Interviewer: The target is a DUF982 domain-containing protein from Rhizobiaceae: MSTLVIESDFTVAWKVPVQVRVGRGFVESVRGPEEGLQYLSYRWPVTSGTCYDEARLKCLRALQKRFPCEAARDAFILAAQEARMLAS

The starting binder is a nanobody, numbered sequentially along its chain: EVQLVESGGGLVQPGGSLRLSCAASGSTISNYLVAWYRQAPGKGRELVAGIDFKDNTDYADSVKGRFTISRDNAKNTLYLQMNSLRPEDTAVYYCAFYKFIPSRRTVRLYWGQGTLVTVSS

Here is the predicted structure of the unmutated complex.
Amino acid sequence: MSTLVIESDFTVAWKVPVQVRVGRGFVESVRGPEEGLQYLSYRWPVTSGTCYDEARLKCLRALQKRFPCEAARDAFILAAQEARMLAS
Amino acid sequence: EVQLVESGGGLVQPGGSLRLSCAASGSTISNYLVAWYRQAPGKGRELVAGIDFKDNTDYADSVKGRFTISRDNAKNTLYLQMNSLRPEDTAVYYCAFYKFIPSRRTVRLYWGQGTLVTVSS
Repeated sequence: MSTLVIESDFTVAWKVPVQVRVGRGFVESVRGPEEGLQYLSYRWPVTSGTCYDEARLKCLRALQKRFPCEAARDAFILAAQEARMLAS
Repeated sequence: EVQLVESGGGLVQPGGSLRLSCAASGSTISNYLVAWYRQAPGKGRELVAGIDFKDNTDYADSVKGRFTISRDNAKNTLYLQMNSLRPEDTAVYYCAFYKFIPSRRTVRLYWGQGTLVTVSS
């Protein structure tokens, strides 16, 4: 007999989504660090650079409740600026 | 229902090696964040190593260069290779599975039952 331990859910949503544009597409809203990691992993034009590396790490840590969720948003914005994906 | 079963713990001398396994059922690990934590007697749980869905890793400073996290998505299994073991690595090791719930924008953390690693001369 095995016992599974489940912790309470925790929120990983940004109060204000980050607006980005991939290539010449429509503006898309990134609503939290999980979506941020998806964009960094699959939709980013260049998967390297200081801001890119920081954003990936901080979004990962936010999803593990090891880094503030809103601070990961700040790192994601810098990565989007570095990649020229931030929409304004 | 997700179940996580750790194995591979035991007694080992300082400088030795062990490989821990965490077999998952009830969900696949390929789309989720997974990690190893440990809890030494009288202390809280601490992260040892984590790996994301693109195999990017994050290690505690105390284990960098000695421990390697990996996974086999086909076997739905997470691994921790522990080399150059020290007495301070003695702990119960737990695998953890982070399930993102898109509708609520929350994460649910699942734990295994743990496997004991004792490093002693």

How does it sit?

Designer: Its CDR3 runs along the target's N-terminal stretch, pairing backbones at Glu7, Phe10 and Val12. CDR1 and CDR2 face the target's helices, around Leu37 to Tyr42 and Arg56 to Gln64. All structures and binding effects here come from computation, not measurement.

Interviewer: In CDR3, Val107 packs against the target's Phe10 and Val12, and Leu109 against Glu7. Both also pair backbones. Is Val107Phe/Leu109Asn harmful or helpful?

Designer: Very harmful, by prediction. No reliable pose emerges. A bulkier 107 or a polar 109 may disturb the pairing.

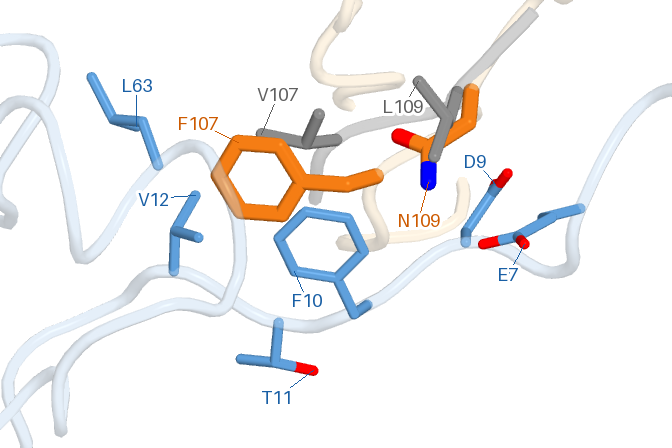
Val107Phe/Leu109Asn overlaid on the earlier pose near target Glu7, Phe10 and Val12, with old side chains gray, new ones orange and target residues blue. Here and below, any dashes link polar atoms that lie close in one sampled model; the text follows the consensus of the predictions, so the two can differ.

Interviewer: CDR2's Asp58 forms salt bridges with the target's Arg61 and Arg66, and CDR3's Arg105 with Glu35. Would you expect Asp58Ala/Arg105Asn to loosen the hold?

Designer: Yes, the predicted hold loosens greatly, and the pose is uncertain. Removing those charge pairs is a plausible cause.

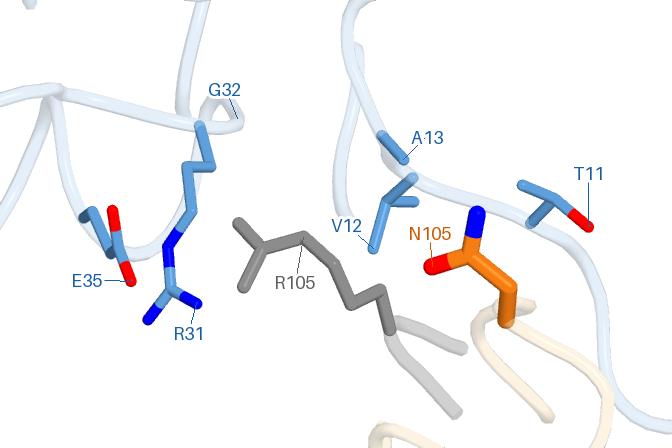
Arg105Asn overlaid on the earlier pose near target Val12, Arg31 and Glu35.

Interviewer: CDR3's Thr106 touches the target's Phe10 and Thr11, and Leu109 meets Glu7. Will Thr106Leu/Leu109Phe let the binder engage more strongly?

Designer: No, less strongly in the model. Without a dependable pose, contacts can't tell us why.

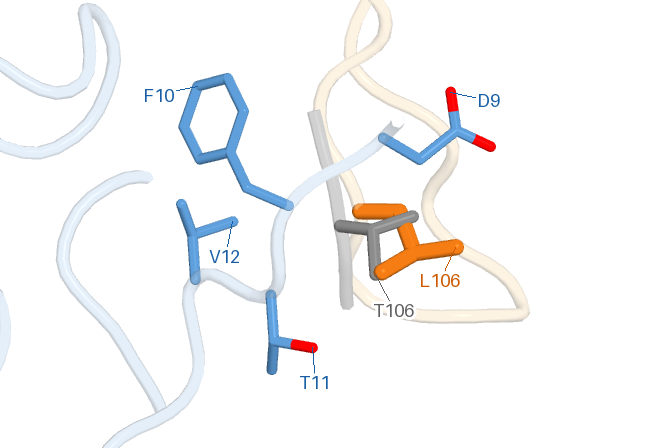
Thr106Leu near target Phe10 and Thr11.

Interviewer: CDR2's Asn56 touches the target's Arg56. Binder Arg105 pairs with Glu35 but also lies against Arg31. Does Asn56Leu/Arg105Tyr hurt or help?

Designer: It is predicted to help, and becomes the current lead. Leu56 adds contact with target Leu60. Tyr105 keeps the backbone bond to Val12 and hydrogen-bonds to Arg31 and Glu35, plausibly relieving repulsion between the arginines.

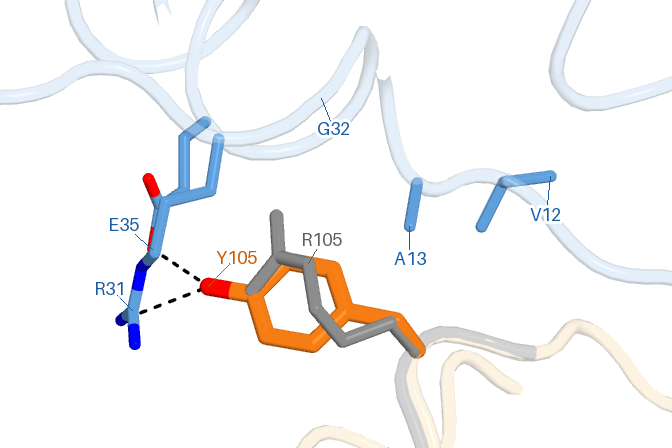
Arg105Tyr near target Val12, Arg31 and Glu35.

Interviewer: CDR1's Leu33 rests on the target's Leu60 and Leu63. Should Leu33Val loosen the grip?

Designer: Yes, the computed grip loosens. Valine touches the same leucines, so the contacts leave this unexplained.

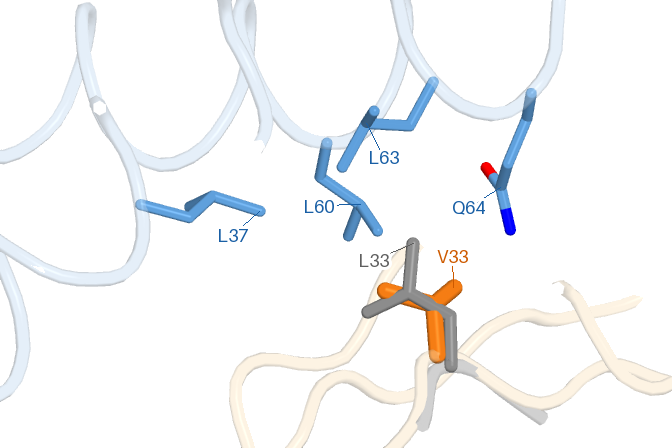
Leu33Val near target Leu60 and Leu63.

Interviewer: CDR3's Tyr98 lies against the target's Gln64. Will Tyr98Trp strengthen engagement?

Designer: No, predicted engagement weakens. Tryptophan keeps Gln64 and also reaches Phe10, but its larger ring may fit awkwardly.

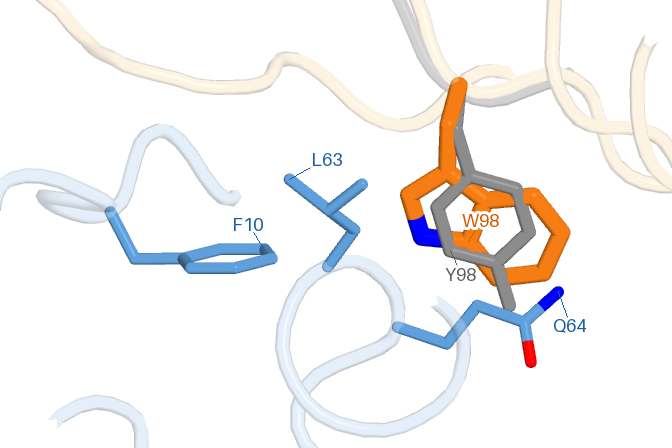
Tyr98Trp near target Phe10 and Gln64.

Interviewer: CDR2's Phe53 covers the target's Leu37, Gln38 and Tyr42. Is Phe53Pro harmful or helpful?

Designer: Harmful, the model says. Proline only grazes Tyr42, probably leaving that helical surface poorly covered.

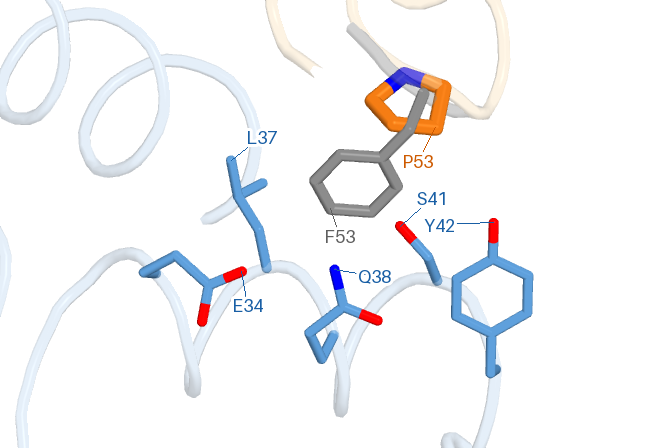
Phe53Pro near target Leu37, Gln38 and Tyr42.

Interviewer: In the current lead, Leu56 touches the target's Arg56 and Leu60, and Thr106 touches Asp9 and Phe10. Would you expect Leu56Phe/Thr106Asn to loosen the hold?

Designer: Yes, it loosens in the prediction. Phe56 adds target Leu57, and Asn106 trades Asp9 for a hydrogen bond to Thr11. Those contacts don't explain the decline.

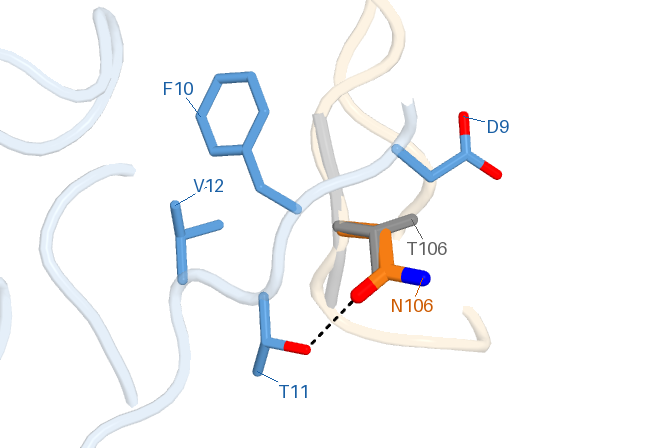
Thr106Asn near target Asp9, Phe10 and Thr11.

Interviewer: Phe53 lies on the target's Tyr42 helix, and Leu56 on Arg56 and Leu60. Will Phe53Ile/Leu56Ile bind more strongly?

Designer: No, less strongly as modelled. Ile53 keeps only Tyr42, and Ile56 just brushes target Arg56. Side chains that branch near the backbone may lack the reach.

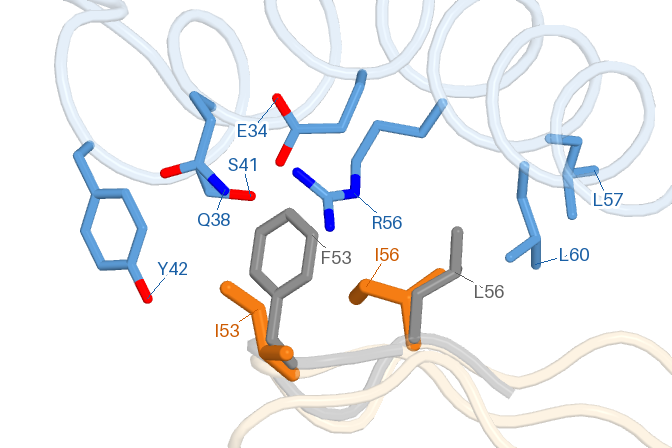
Phe53Ile/Leu56Ile near target Tyr42, Arg56 and Leu60.

Interviewer: Leu56Asn restores the original residue where leucine meets the target's Arg56 and Leu60. Harmful or helpful?

Designer: Neither; the prediction is roughly neutral, and the lead keeps leucine. Asparagine gives up Leu60 with little consequence, suggesting that Tyr105 supplied the earlier gain.

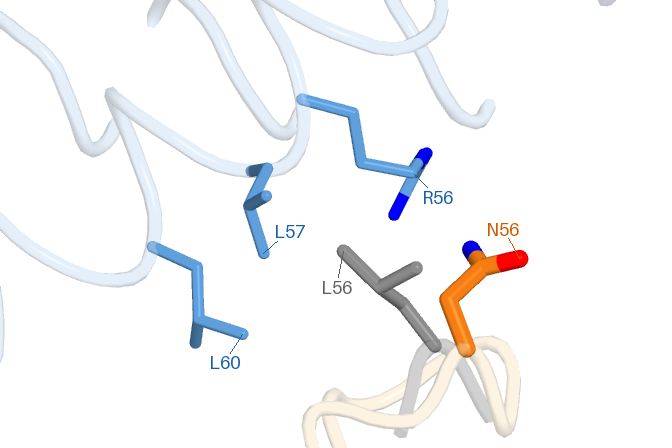
Leu56Asn near target Arg56 and Leu60.

Interviewer: CDR3's Pro102 has no lasting contact with the target. Would you expect Pro102Arg to loosen the hold?

Designer: No, it tightens the predicted hold and joins the current lead. Arginine forms salt bridges with the target's Glu34 and Glu35. That charge match apparently outweighs Tyr105 losing its hydrogen bond to Arg31.

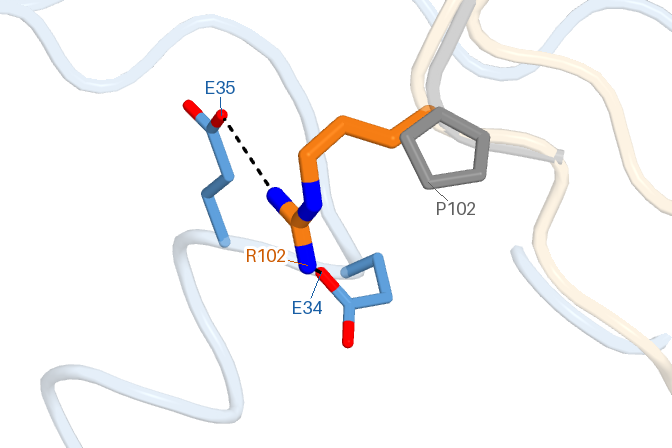
Pro102Arg near target Glu34 and Glu35.

Interviewer: Phe53 covers the target's Leu37, Gln38 and Tyr42, while Tyr105 touches Ala13, Arg31 and Glu35. Will Phe53His/Tyr105Val engage more strongly?

Designer: No, far less strongly by prediction. His53 hydrogen-bonds to Ser41 but leaves Gln38, and Val105 loses Glu35. Either loss could matter.

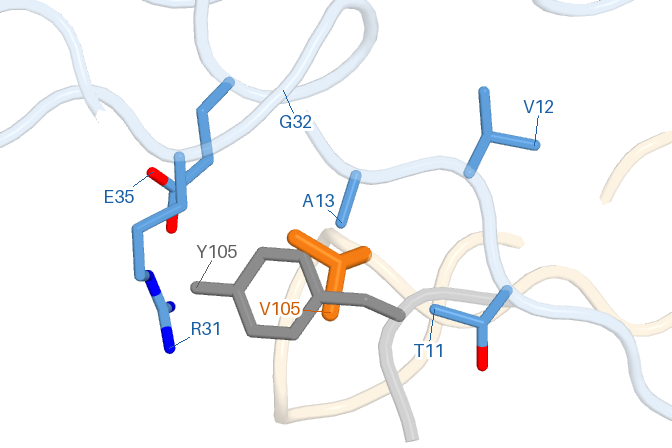
Tyr105Val near target Val12, Arg31 and Glu35.

Interviewer: Take Phe53 on the target's Tyr42 helix again, with Asp58, partner to Arg61 and Arg66. Does Phe53Val/Asp58Val harm or help?

Designer: The computed harm is large. Val53 retains only Tyr42, and Val58 touches Leu60 but cannot form salt bridges. Packing and charge pairing probably both suffer.

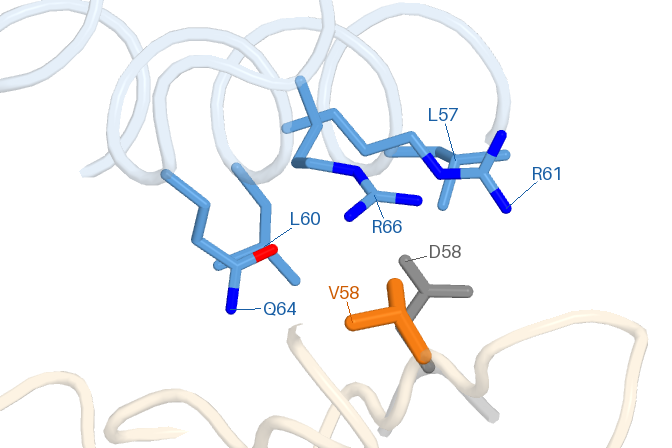
Asp58Val near target Leu60, Arg61 and Arg66.

Interviewer: Leu33 meets the target's Leu60 and Leu63, and Tyr98 meets Gln64. Would you expect Leu33Val/Tyr98Phe to loosen the hold?

Designer: No, the modelled hold tightens, and both substitutions enter the current lead. Val33 keeps the leucines and adds Gln64, which Phe98 also touches. Val33 alone fared worse earlier, so dropping the hydroxyl at 98 may help, or the pair may fit together. Phe98 is untested alone, and Arg102 is now present too.

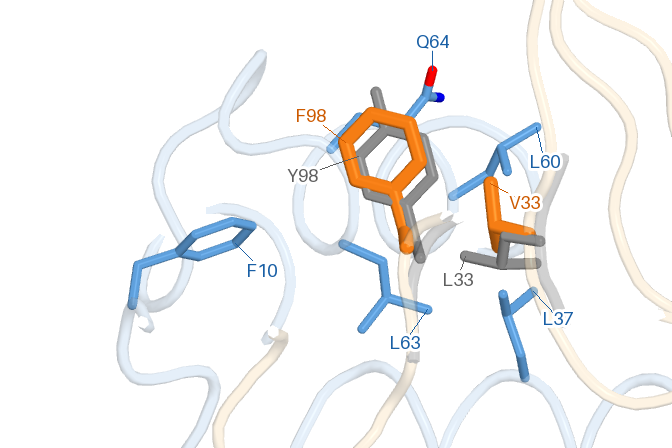
Leu33Val/Tyr98Phe near target Leu60, Leu63 and Gln64.

Interviewer: With Phe53 still on the target's Tyr42 helix and Tyr105 hydrogen-bonded to Glu35, will Phe53His/Tyr105Pro strengthen engagement?

Designer: No, predicted engagement falls sharply. His53 again exchanges Gln38 for Ser41, Pro105 loses Glu35, and Arg102's salt bridges disappear. Proline may reshape the loop, though histidine could share the blame.

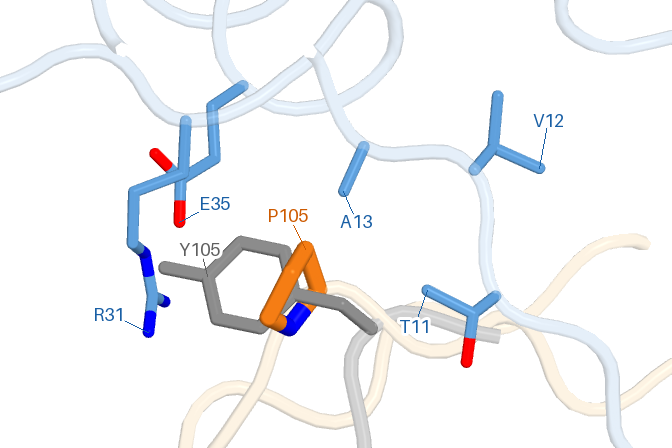
Tyr105Pro near target Val12, Arg31 and Glu35.

Interviewer: CDR3's Tyr110 rests on the target's Leu4 and Ile6. Is Tyr110Arg harmful or helpful?

Designer: Harmful, as computed. Arginine forms a salt bridge with Glu7 but leaves those hydrophobic residues, which apparently is a poor trade.

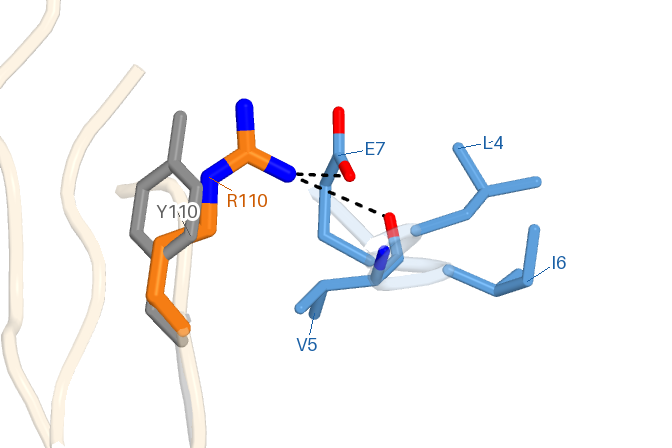
Tyr110Arg near target Leu4, Ile6 and Glu7.

Interviewer: Asp58 pairs with the target's Arg61 and Arg66, and Arg102 with Glu34 and Glu35. Should Asp58Tyr/Arg102Tyr loosen the grip?

Designer: Yes, the predicted grip loosens greatly. Tyr58 lies against Leu57 and Arg61, while Tyr102 hardly reaches Glu35. Neutral rings seem unable to replace the salt bridges.

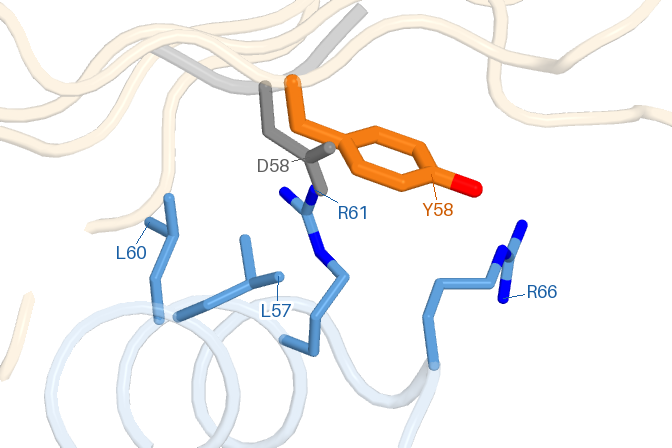
Asp58Tyr near target Leu57, Arg61 and Arg66.

Interviewer: Will Phe53Arg, replacing the ring on the target's Leu37, Gln38 and Tyr42, let the binder engage more strongly?

Designer: No, far less strongly in the model. Arg53 abandons that patch for Glu34, and Arg102 loses its own bridge to Glu34. The arginines may be competing for the same partner.

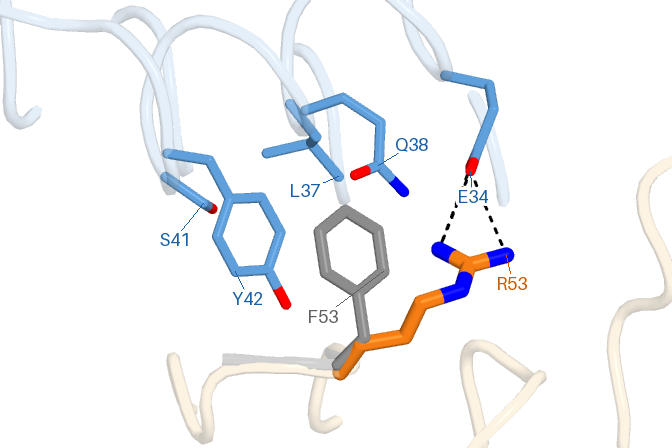
Phe53Arg near target Glu34, Leu37, Gln38 and Tyr42.

Interviewer: In CDR3, Ile101 grazes the target's Asp9, and Thr106 touches Asp9 and Phe10. Is Ile101Val/Thr106Val harmful or helpful?

Designer: Very harmful, by prediction. Val101 has no persistent contact, Val106 keeps threonine's partners, and binder Arg104 gains a salt bridge to Asp9. These changes don't account for so large a drop.

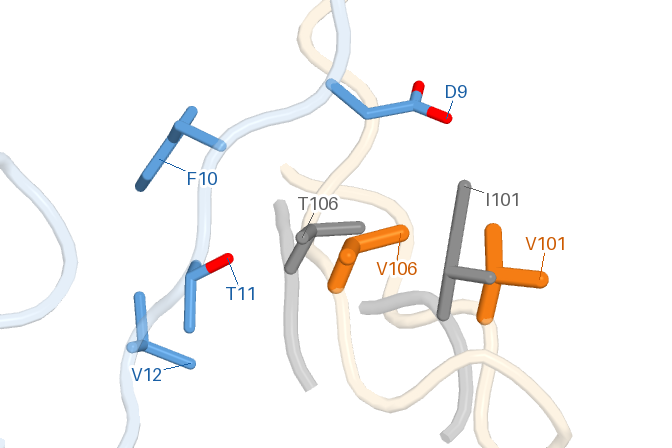
Ile101Val/Thr106Val near target Asp9 and Phe10.

Interviewer: Which design comes out best?

Designer: The one carrying Leu33Val/Asn56Leu/Tyr98Phe/Pro102Arg/Arg105Tyr. It is predicted to bind far better than the start, with a confidently modelled interface: EVQLVESGGGLVQPGGSLRLSCAASGSTISNYVVAWYRQAPGKGRELVAGIDFKDLTDYADSVKGRFTISRDNAKNTLYLQMNSLRPEDTAVYYCAFFKFIRSRYTVRLYWGQGTLVTVSS

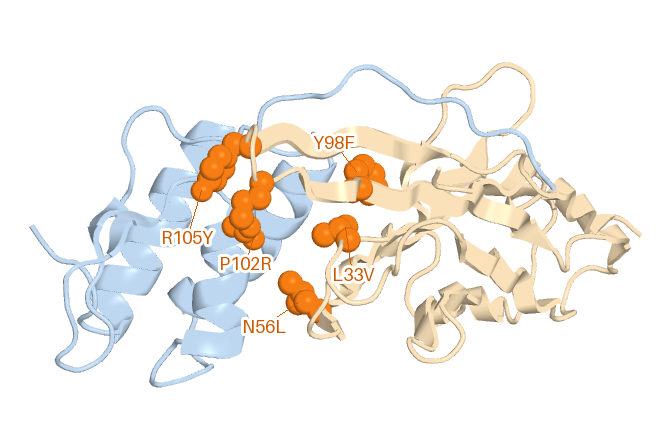
The whole final complex, with the target pale blue, the binder pale orange and side chains that differ from the start as orange spheres.

Interviewer: What does this target want from a binder?

Designer: The predictions favor a CDR3 that lies along its N-terminal stretch, with Val107 against Phe10 and Val12, and Tyr110 covering Leu4 and Ile6. Near the target's Glu34 and Glu35, they favor arginine at binder position 102 and tyrosine at 105, which avoids placing a positive charge beside Arg31.

On the helices, they favor Phe53 over the target's Leu37, Gln38 and Tyr42, an acidic residue at 58 facing Arg61 and Arg66, and Val33 together with Phe98 near Gln64. Position 56 accepts leucine or asparagine.

They argue against proline or arginine at 53, tryptophan at 98, and trading hydrophobic packing for a salt bridge. Thr106, Val107, Leu109 and Asp58 also look worth keeping, though each was only changed alongside another residue.